Shaping a nanobody against a bacterial DUF1330 protein

A strand arginine, offering both a positive charge and a hydrogen-bonding backbone, marked this site on a bacterial DUF1330 domain-containing protein. Around it lay a helix, two isoleucines and two glutamates. All structures and changes in binding described here came from computation, with nothing measured.

Target: MAAYVMGRVTITDGSWVEDYIPKVQAQVESYGGRYLARNTEIEKLEGSDELPNVAVILEFPSLERAREWYHSAEYQPLLKARQAGSIGNLILLEGL

Starting nanobody: EVQLVESGGGLVQAGGSLRLFCAASGFKVSGSMNAWLRQAPGKRREWVALILPRSTTIYADSVKDRFTISRDNAKNTVSLQMNSLKPEDTAIYFCARLGLNFDFLWGQGTQVTVSS

Predicted structure:
Amino acid sequence: MAAYVMGRVTITDGSWVEDYIPKVQAQVESYGGRYLARNTEIEKLEGSDELPNVAVILEFPSLERAREWYHSAEYQPLLKARQAGSIGNLILLEGL
Amino acid sequence: EVQLVESGGGLVQAGGSLRLFCAASGFKVSGSMNAWLRQAPGKRREWVALILPRSTTIYADSVKDRFTISRDNAKNTVSLQMNSLKPEDTAIYFCARLGLNFDFLWGQGTQVTVSS
Repeated sequence: MAAYVMGRVTITDGSWVEDYIPKVQAQVESYGGRYLARNTEIEKLEGSDELPNVAVILEFPSLERAREWYHSAEYQPLLKARQAGSIGNLILLEGL
Repeated sequence: EVQLVESGGGLVQAGGSLRLFCAASGFKVSGSMNAWLRQAPGKRREWVALILPRSTTIYADSVKDRFTISRDNAKNTVSLQMNSLKPEDTAIYFCARLGLNFDFLWGQGTQVTVSS
């Protein structure tokens, strides 16, 4: 069963972005994953919450592989940099 | 073919102002995340300002309230207005598209030198 990480990210400090993007792509790929979407043009279909300024959808081969990446020692420095320079909400769910 | 070309760099005295321009071709600046970055001699390249498609702007603390990033969709350009310049603003300034699918694009850079 494929698994998906869906992220809503609002950049508040740009210092991490250039380094983060290529490194996280390579990490995600090494865990068998890929980006299905990553975009700054986000349309609100409904709801009152402020939109993020970046949205992402990652696909992984399984929940376990997604968890392994997210909690991996190699992701933690990039995770901390993203959290320091953004307001983020990430969720993980299994596909059909 | 996509490219970015910076212009407007030069020598300016401390306290002065300078405006940089970045001309884009092969894509629309309105639909991309664009940045100005800079690299001083012997230092790592650092971000200066970001502009997103919905015109949200974000600045490094060191330039906040002195620099303004803007976009002209009709001319397909991104600009950086630099006011109250300090000698520590001396650097090569790069315009960039920070493509979310790894199609990062960089200009050649333009030198800004701020003398005291």

Numbering runs sequentially along each chain, without an antibody scheme, and every substitution was in the binder. Initially, its CDR3 loop met the target's Arg38, Ile21 and Pro22, while CDR2 reached from Ile11 to Glu41. The framework touched the target's Glu18 and the loop from Asp13 to Ser15.

1. The first mutant changed arginine 54 to phenylalanine and phenylalanine 104 to lysine. Arg54, in CDR2, had hydrogen-bonded to the target backbone at Ile42 and Pro52; Phe104, in CDR3, had covered Ile21 and Pro22. The pair was predicted to weaken binding. The new residues lay against the target's Glu41 and Glu18, respectively, probably a poor exchange for hydrogen bonds and nonpolar contact.

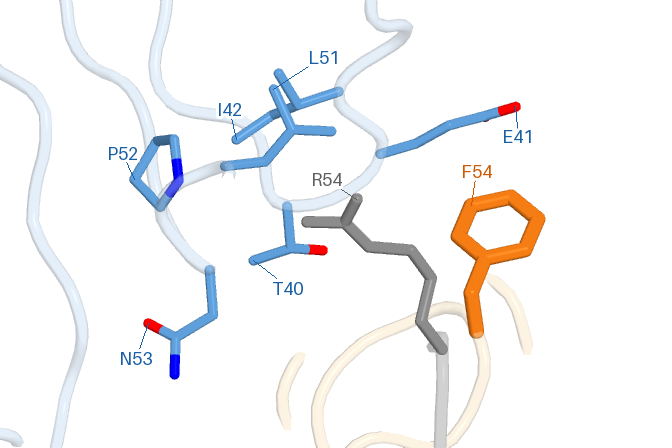
Arginine 54 to phenylalanine near the target's Glu41, Ile42 and Pro52, with the old side chain gray, the new orange and the target blue. In every panel, a dashed line is a polar contact in that particular model; only those that persist from model to model count as bonds in the text.

2. Arginine 54 to lysine altered that backbone-bonding residue alone. The best design so far was predicted to be roughly matched. Lysine kept the bond to the target's Ile42, suggesting that another long, positive donor sufficed.

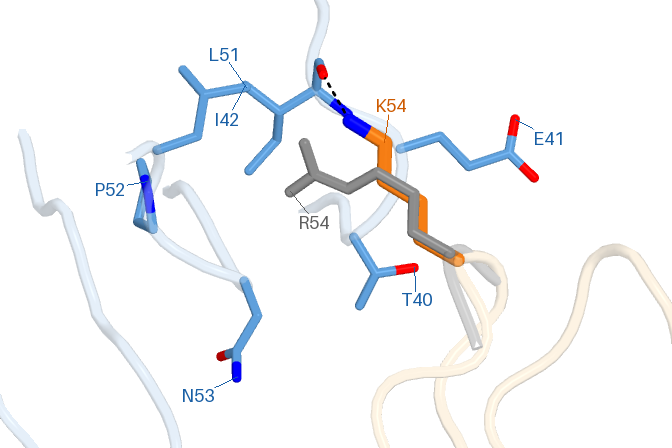
Arginine 54 to lysine beside the target's Ile42 and Pro52.

3. Leucine 52 to histidine came with leucine 100 to aspartate and phenylalanine 102 to threonine. On the target, Leu52 had touched Thr40 and Asn53; Leu100, Arg38 and Asn39; and Phe102, Ile21, Pro22, Gln25 and Arg38. The prediction was essentially affinity-neutral. Thr102 made little contact, but Asp100 kept a backbone bond to Arg38, and His52 bonded to Asn53's backbone, perhaps compensating.

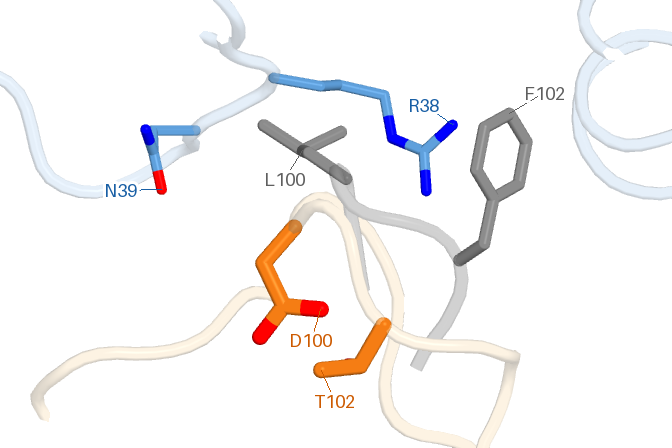
Phenylalanine 102 to threonine and leucine 100 to aspartate near the target's Arg38 and Asn39, with the old binder overlaid on the new pose.

4. Leucine 50 to alanine, leucine 100 to glycine and phenylalanine 104 to valine trimmed residues touching the target's Ile11, Arg38 and Asn39, and Ile21 and Pro22, respectively. Predicted affinity fell. Ala50 lost steady contact, Gly100 only grazed its partners, and Val104 retained just Ile21. Together they probably buried too little surface.

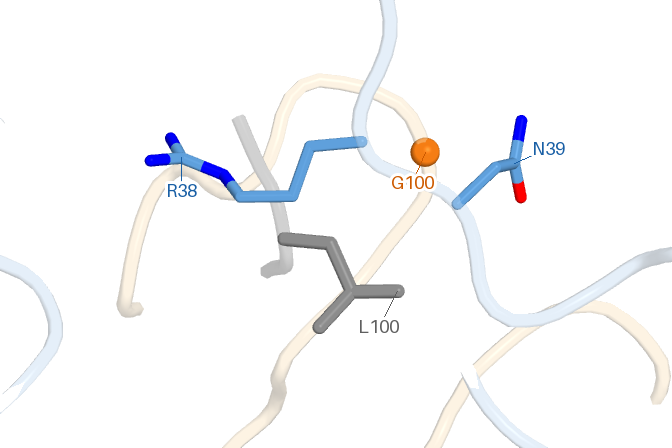
Leucine 100 to glycine near the target's Arg38 and Asn39, with the old binder overlaid on the new pose.

5. Leucine 100 to glutamine put an amide where leucine had met the target's Arg38 and Asn39. This amounted to a neutral substitution for predicted binding. Glutamine hydrogen-bonded to Asn39, apparently making up for leucine's contacts.

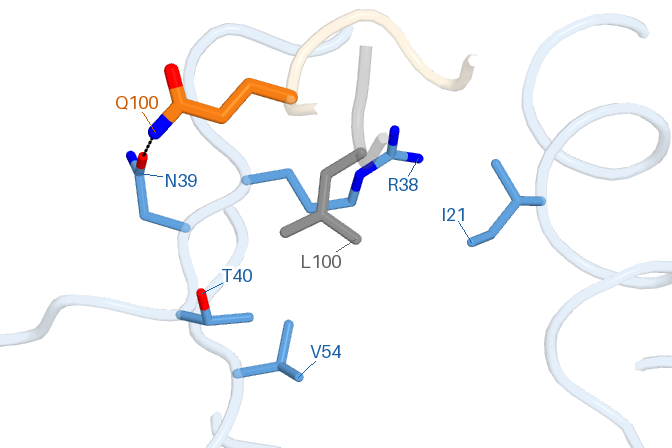
Leucine 100 to glutamine near the target's Arg38 and Asn39.

6. Phenylalanine 102 to tyrosine added a hydroxyl to the ring contacting the target's Ile21, Pro22, Gln25 and Arg38. Computed affinity was higher, and this became the best design so far. Tyrosine itself made no steady contact, but the binder's Leu100 reached Ile21 and its Asn101 bonded to Arg38 and that residue's backbone. The benefit probably came through loop rearrangement.

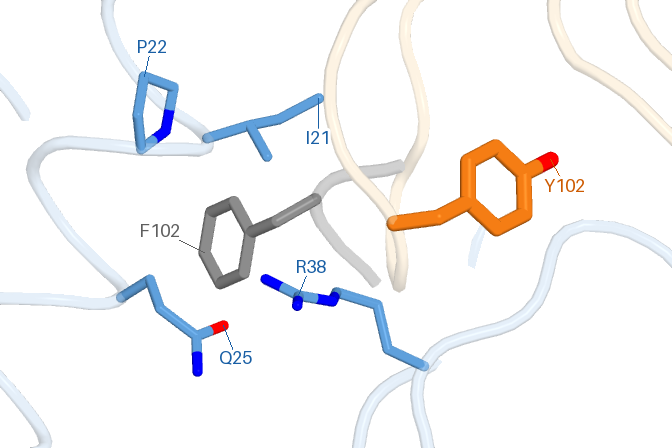
Phenylalanine 102 to tyrosine with the target's Ile21, Pro22, Gln25 and Arg38.

7. Proline 53 to tyrosine and threonine 56 to histidine, both in CDR2, accompanied phenylalanine 104 to lysine. On the target, Pro53 had touched Thr40 and Glu41, Thr56 had grazed Asn53, and Phe104 now covered Glu18, Ile21 and Pro22. The mutant was predicted to weaken binding greatly. The CDR2 positions kept their partners, and Lys104 formed a salt bridge with Glu18. That seemingly could not offset losing its nonpolar contacts and the binder's Asn101 bonds.

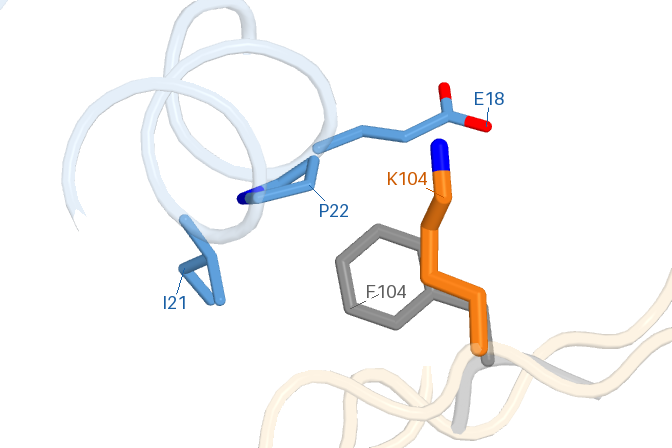
Phenylalanine 104 to lysine beside the target's Glu18, Ile21 and Pro22.

8. Leucine 52 to tyrosine, glycine 99 to proline and phenylalanine 104 to alanine came together. Leu52 had touched the target's Asn53, Gly99 had brushed Ile21, and Phe104 had covered the helix. The best design so far remained much the better predicted binder. Tyr52 gained contacts, including a bond to Ile11's backbone, and Pro99 met Val17, but Ala104 scarcely reached the helix and the pose shifted. Added bulk, loop stiffening or the missing ring could each have contributed.

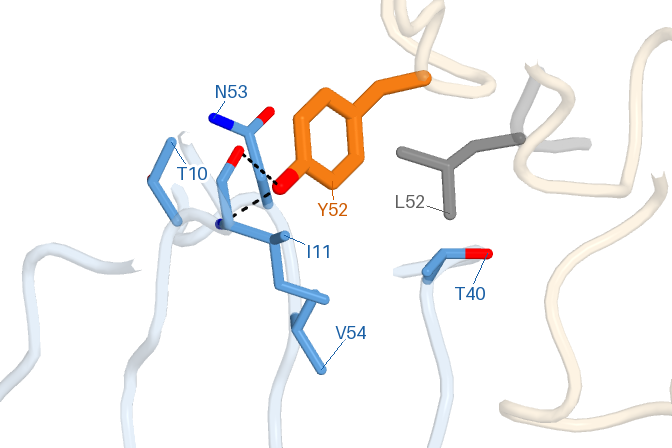
Leucine 52 to tyrosine among the target's Thr10, Ile11, Asn53 and Val54.

9. Leucine 100 to arginine replaced a residue contacting the target's Ile21, Arg38 and Asn39. The prediction classed it as affinity-reducing. Arg100 made only glancing contact, and the binder's Asn101 lost its bonds to Arg38. Repulsion between the arginines was plausible, since uncharged glutamine and, in combination, aspartate had been tolerated.

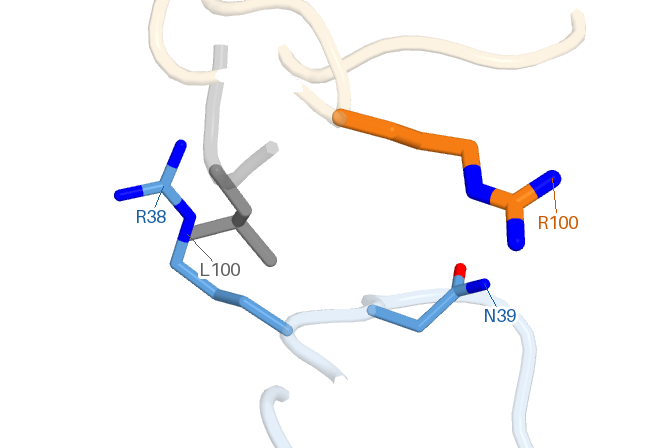
Leucine 100 to arginine near the target's Arg38 and Asn39, with the old binder overlaid on the new pose.

10. Glycine 31 to arginine, in CDR1, joined isoleucine 58 to leucine, in CDR2, and glycine 99 to serine. The glycines had brushed the target's Glu41 and Ile21, respectively, while Ile58 lay against Ile11 and Thr12. Predicted affinity rose, and all three were carried forward. Arg31 formed a salt bridge with Glu41, Leu58 kept both partners, and Ser99 had no steady contact. The charge pair may have outweighed the loss of the binder's Asn101 bonds, though no substitution was tested alone.

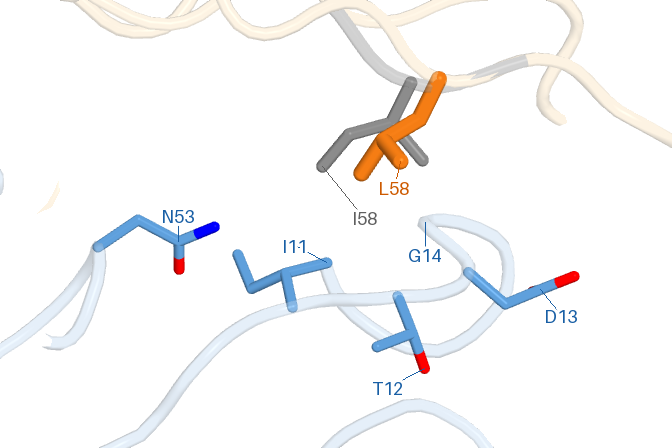
Isoleucine 58 to leucine beside the target's Ile11 and Thr12.

11. Methionine 33 to phenylalanine, in CDR1, came with leucine 52 to isoleucine and leucine 58 to lysine. Met33 had grazed the target's Ile11, Val17 and Ile21; Leu52 had met Asn53, and Leu58 Ile11 and Thr12. This was a large predicted downgrade. The complex could not be modelled reliably, so its contacts could not explain why.

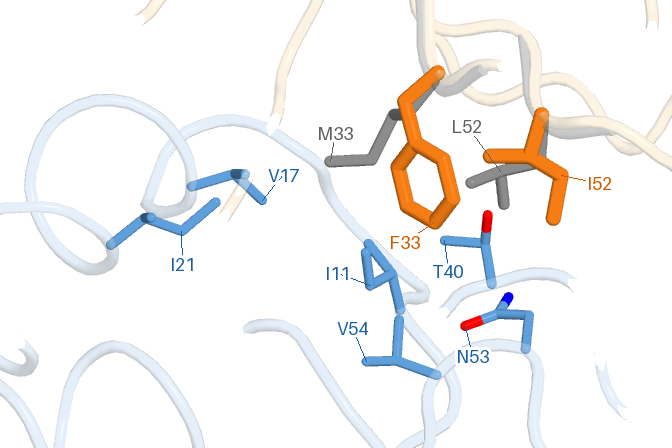
Methionine 33 to phenylalanine and leucine 52 to isoleucine near the target's Ile11 and Asn53, with the mutant overlaid on the earlier pose.

12. Tyrosine 102 to glutamate and aspartate 103 to proline changed CDR3 residues lacking steady target contact. Modelled affinity was higher, making this the best design so far. Neither replacement held on to the target, yet the binder's Asn101 regained its bonds to Arg38. The pair may have settled the loop into a favorable shape.

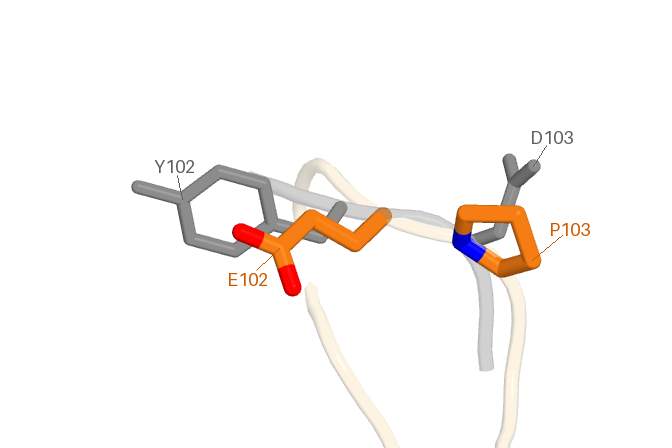
Tyrosine 102 to glutamate and aspartate 103 to proline, with no target residue close enough to draw.

13. Leucine 98 to valine shortened a CDR3 residue that lightly touched the target's Val17 and Ile21. It was predicted to weaken binding sharply. Valine grazed the same residues, while the binder's Phe104 lost Pro22. These modest changes hardly explained the drop; leucine may have supported the loop.

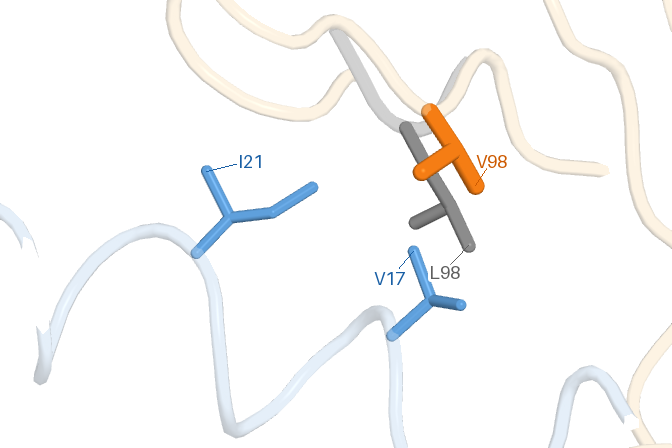
Leucine 98 to valine near the target's Val17 and Ile21.

14. Leucine 58 to tyrosine enlarged the side chain on the target's Ile11 and Thr12. The best design so far was expected to bind far better than this mutant. Tyrosine met Thr10 and Thr12, the pose shifted, and the binder's Arg45 lost its salt bridge with Glu18. The ring was probably too bulky.

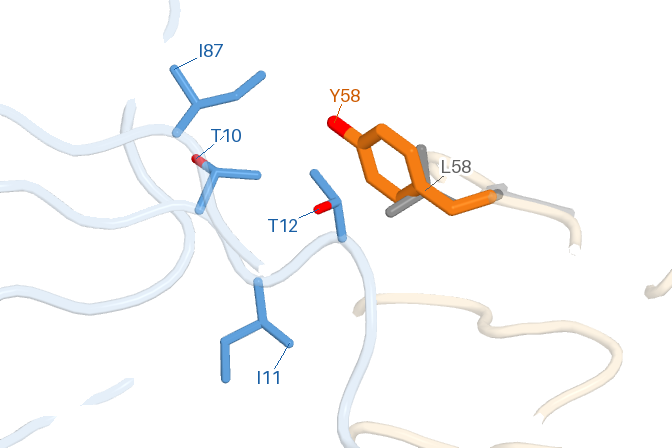
Leucine 58 to tyrosine near the target's Thr10, Ile11 and Thr12, with the old binder overlaid on the new pose.

15. Serine 55 to glycine altered a CDR2 position without a steady target partner. It was predicted to be about affinity-neutral. Glycine had no partner either, so presumably little was at stake.

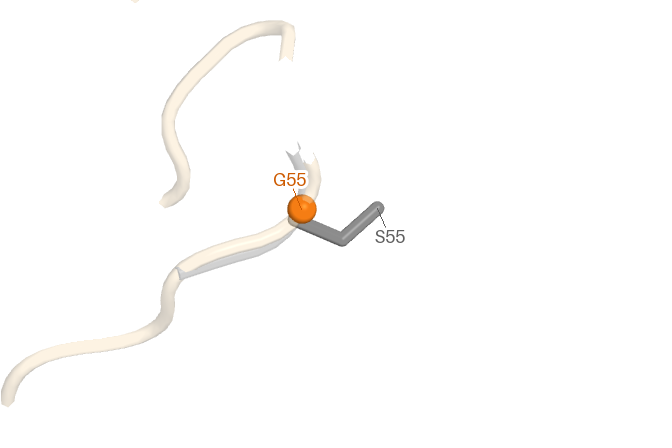
Serine 55 to glycine, with no target residue close enough to draw.

16. Serine 99 to glycine accompanied phenylalanine 104 to tyrosine. Ser99 had brushed the target's Ile21, and Phe104 had covered Glu18, Ile21 and Pro22. Predicted affinity fell steeply. Gly99 still brushed Ile21, while Tyr104 bonded to the backbone of Val17 and Glu18 but left Ile21. Lost nonpolar contact or a looser loop could have been responsible.

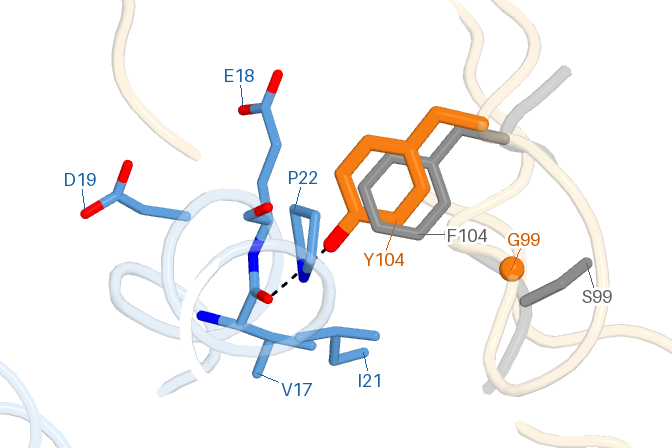
Phenylalanine 104 to tyrosine and serine 99 to glycine near the target's Val17, Glu18, Ile21 and Pro22.

Mutant 12 was the best overall, with a confidently modelled interface and far stronger predicted binding than the start. It carried Arg31, Leu58, Ser99, Glu102 and Pro103.

Final nanobody: EVQLVESGGGLVQAGGSLRLFCAASGFKVSRSMNAWLRQAPGKRREWVALILPRSTTLYADSVKDRFTISRDNAKNTVSLQMNSLKPEDTAIYFCARLSLNEPFLWGQGTQVTVSS

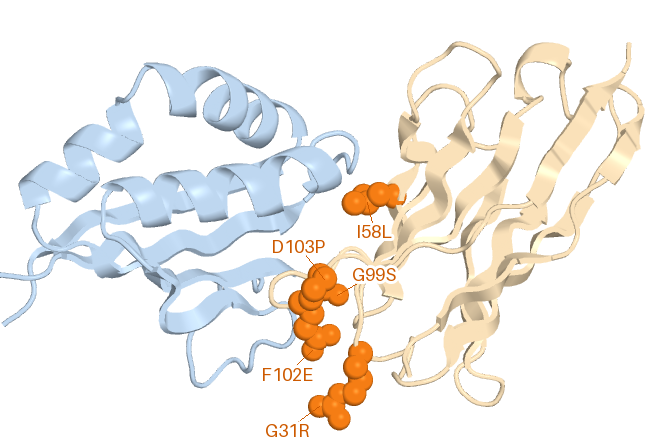
The final complex, with the target pale blue, the binder pale orange and side chains differing from the start as orange spheres.

The predictions favored nonpolar cover for the target's two isoleucines: leucine or isoleucine at binder position 58 for Ile11, and Phe104 for Ile21. Every mutant replacing Phe104 fared worse, although each carried other substitutions. The target's glutamates suited positive partners, binder Arg31 for Glu41 and Arg45 for Glu18, with framework Trp47 and Trp106 adding packing. The target's Arg38 was best met by the binder's Leu100 and hydrogen-bonding Asn101, apparently helped by Leu98 and by positions 102 and 103 shaping the loop. The predictions argued against arginine at binder position 100, tyrosine at 58, valine at 98, and combinations that gave up Phe104's cover of Ile21 for new polar bonds.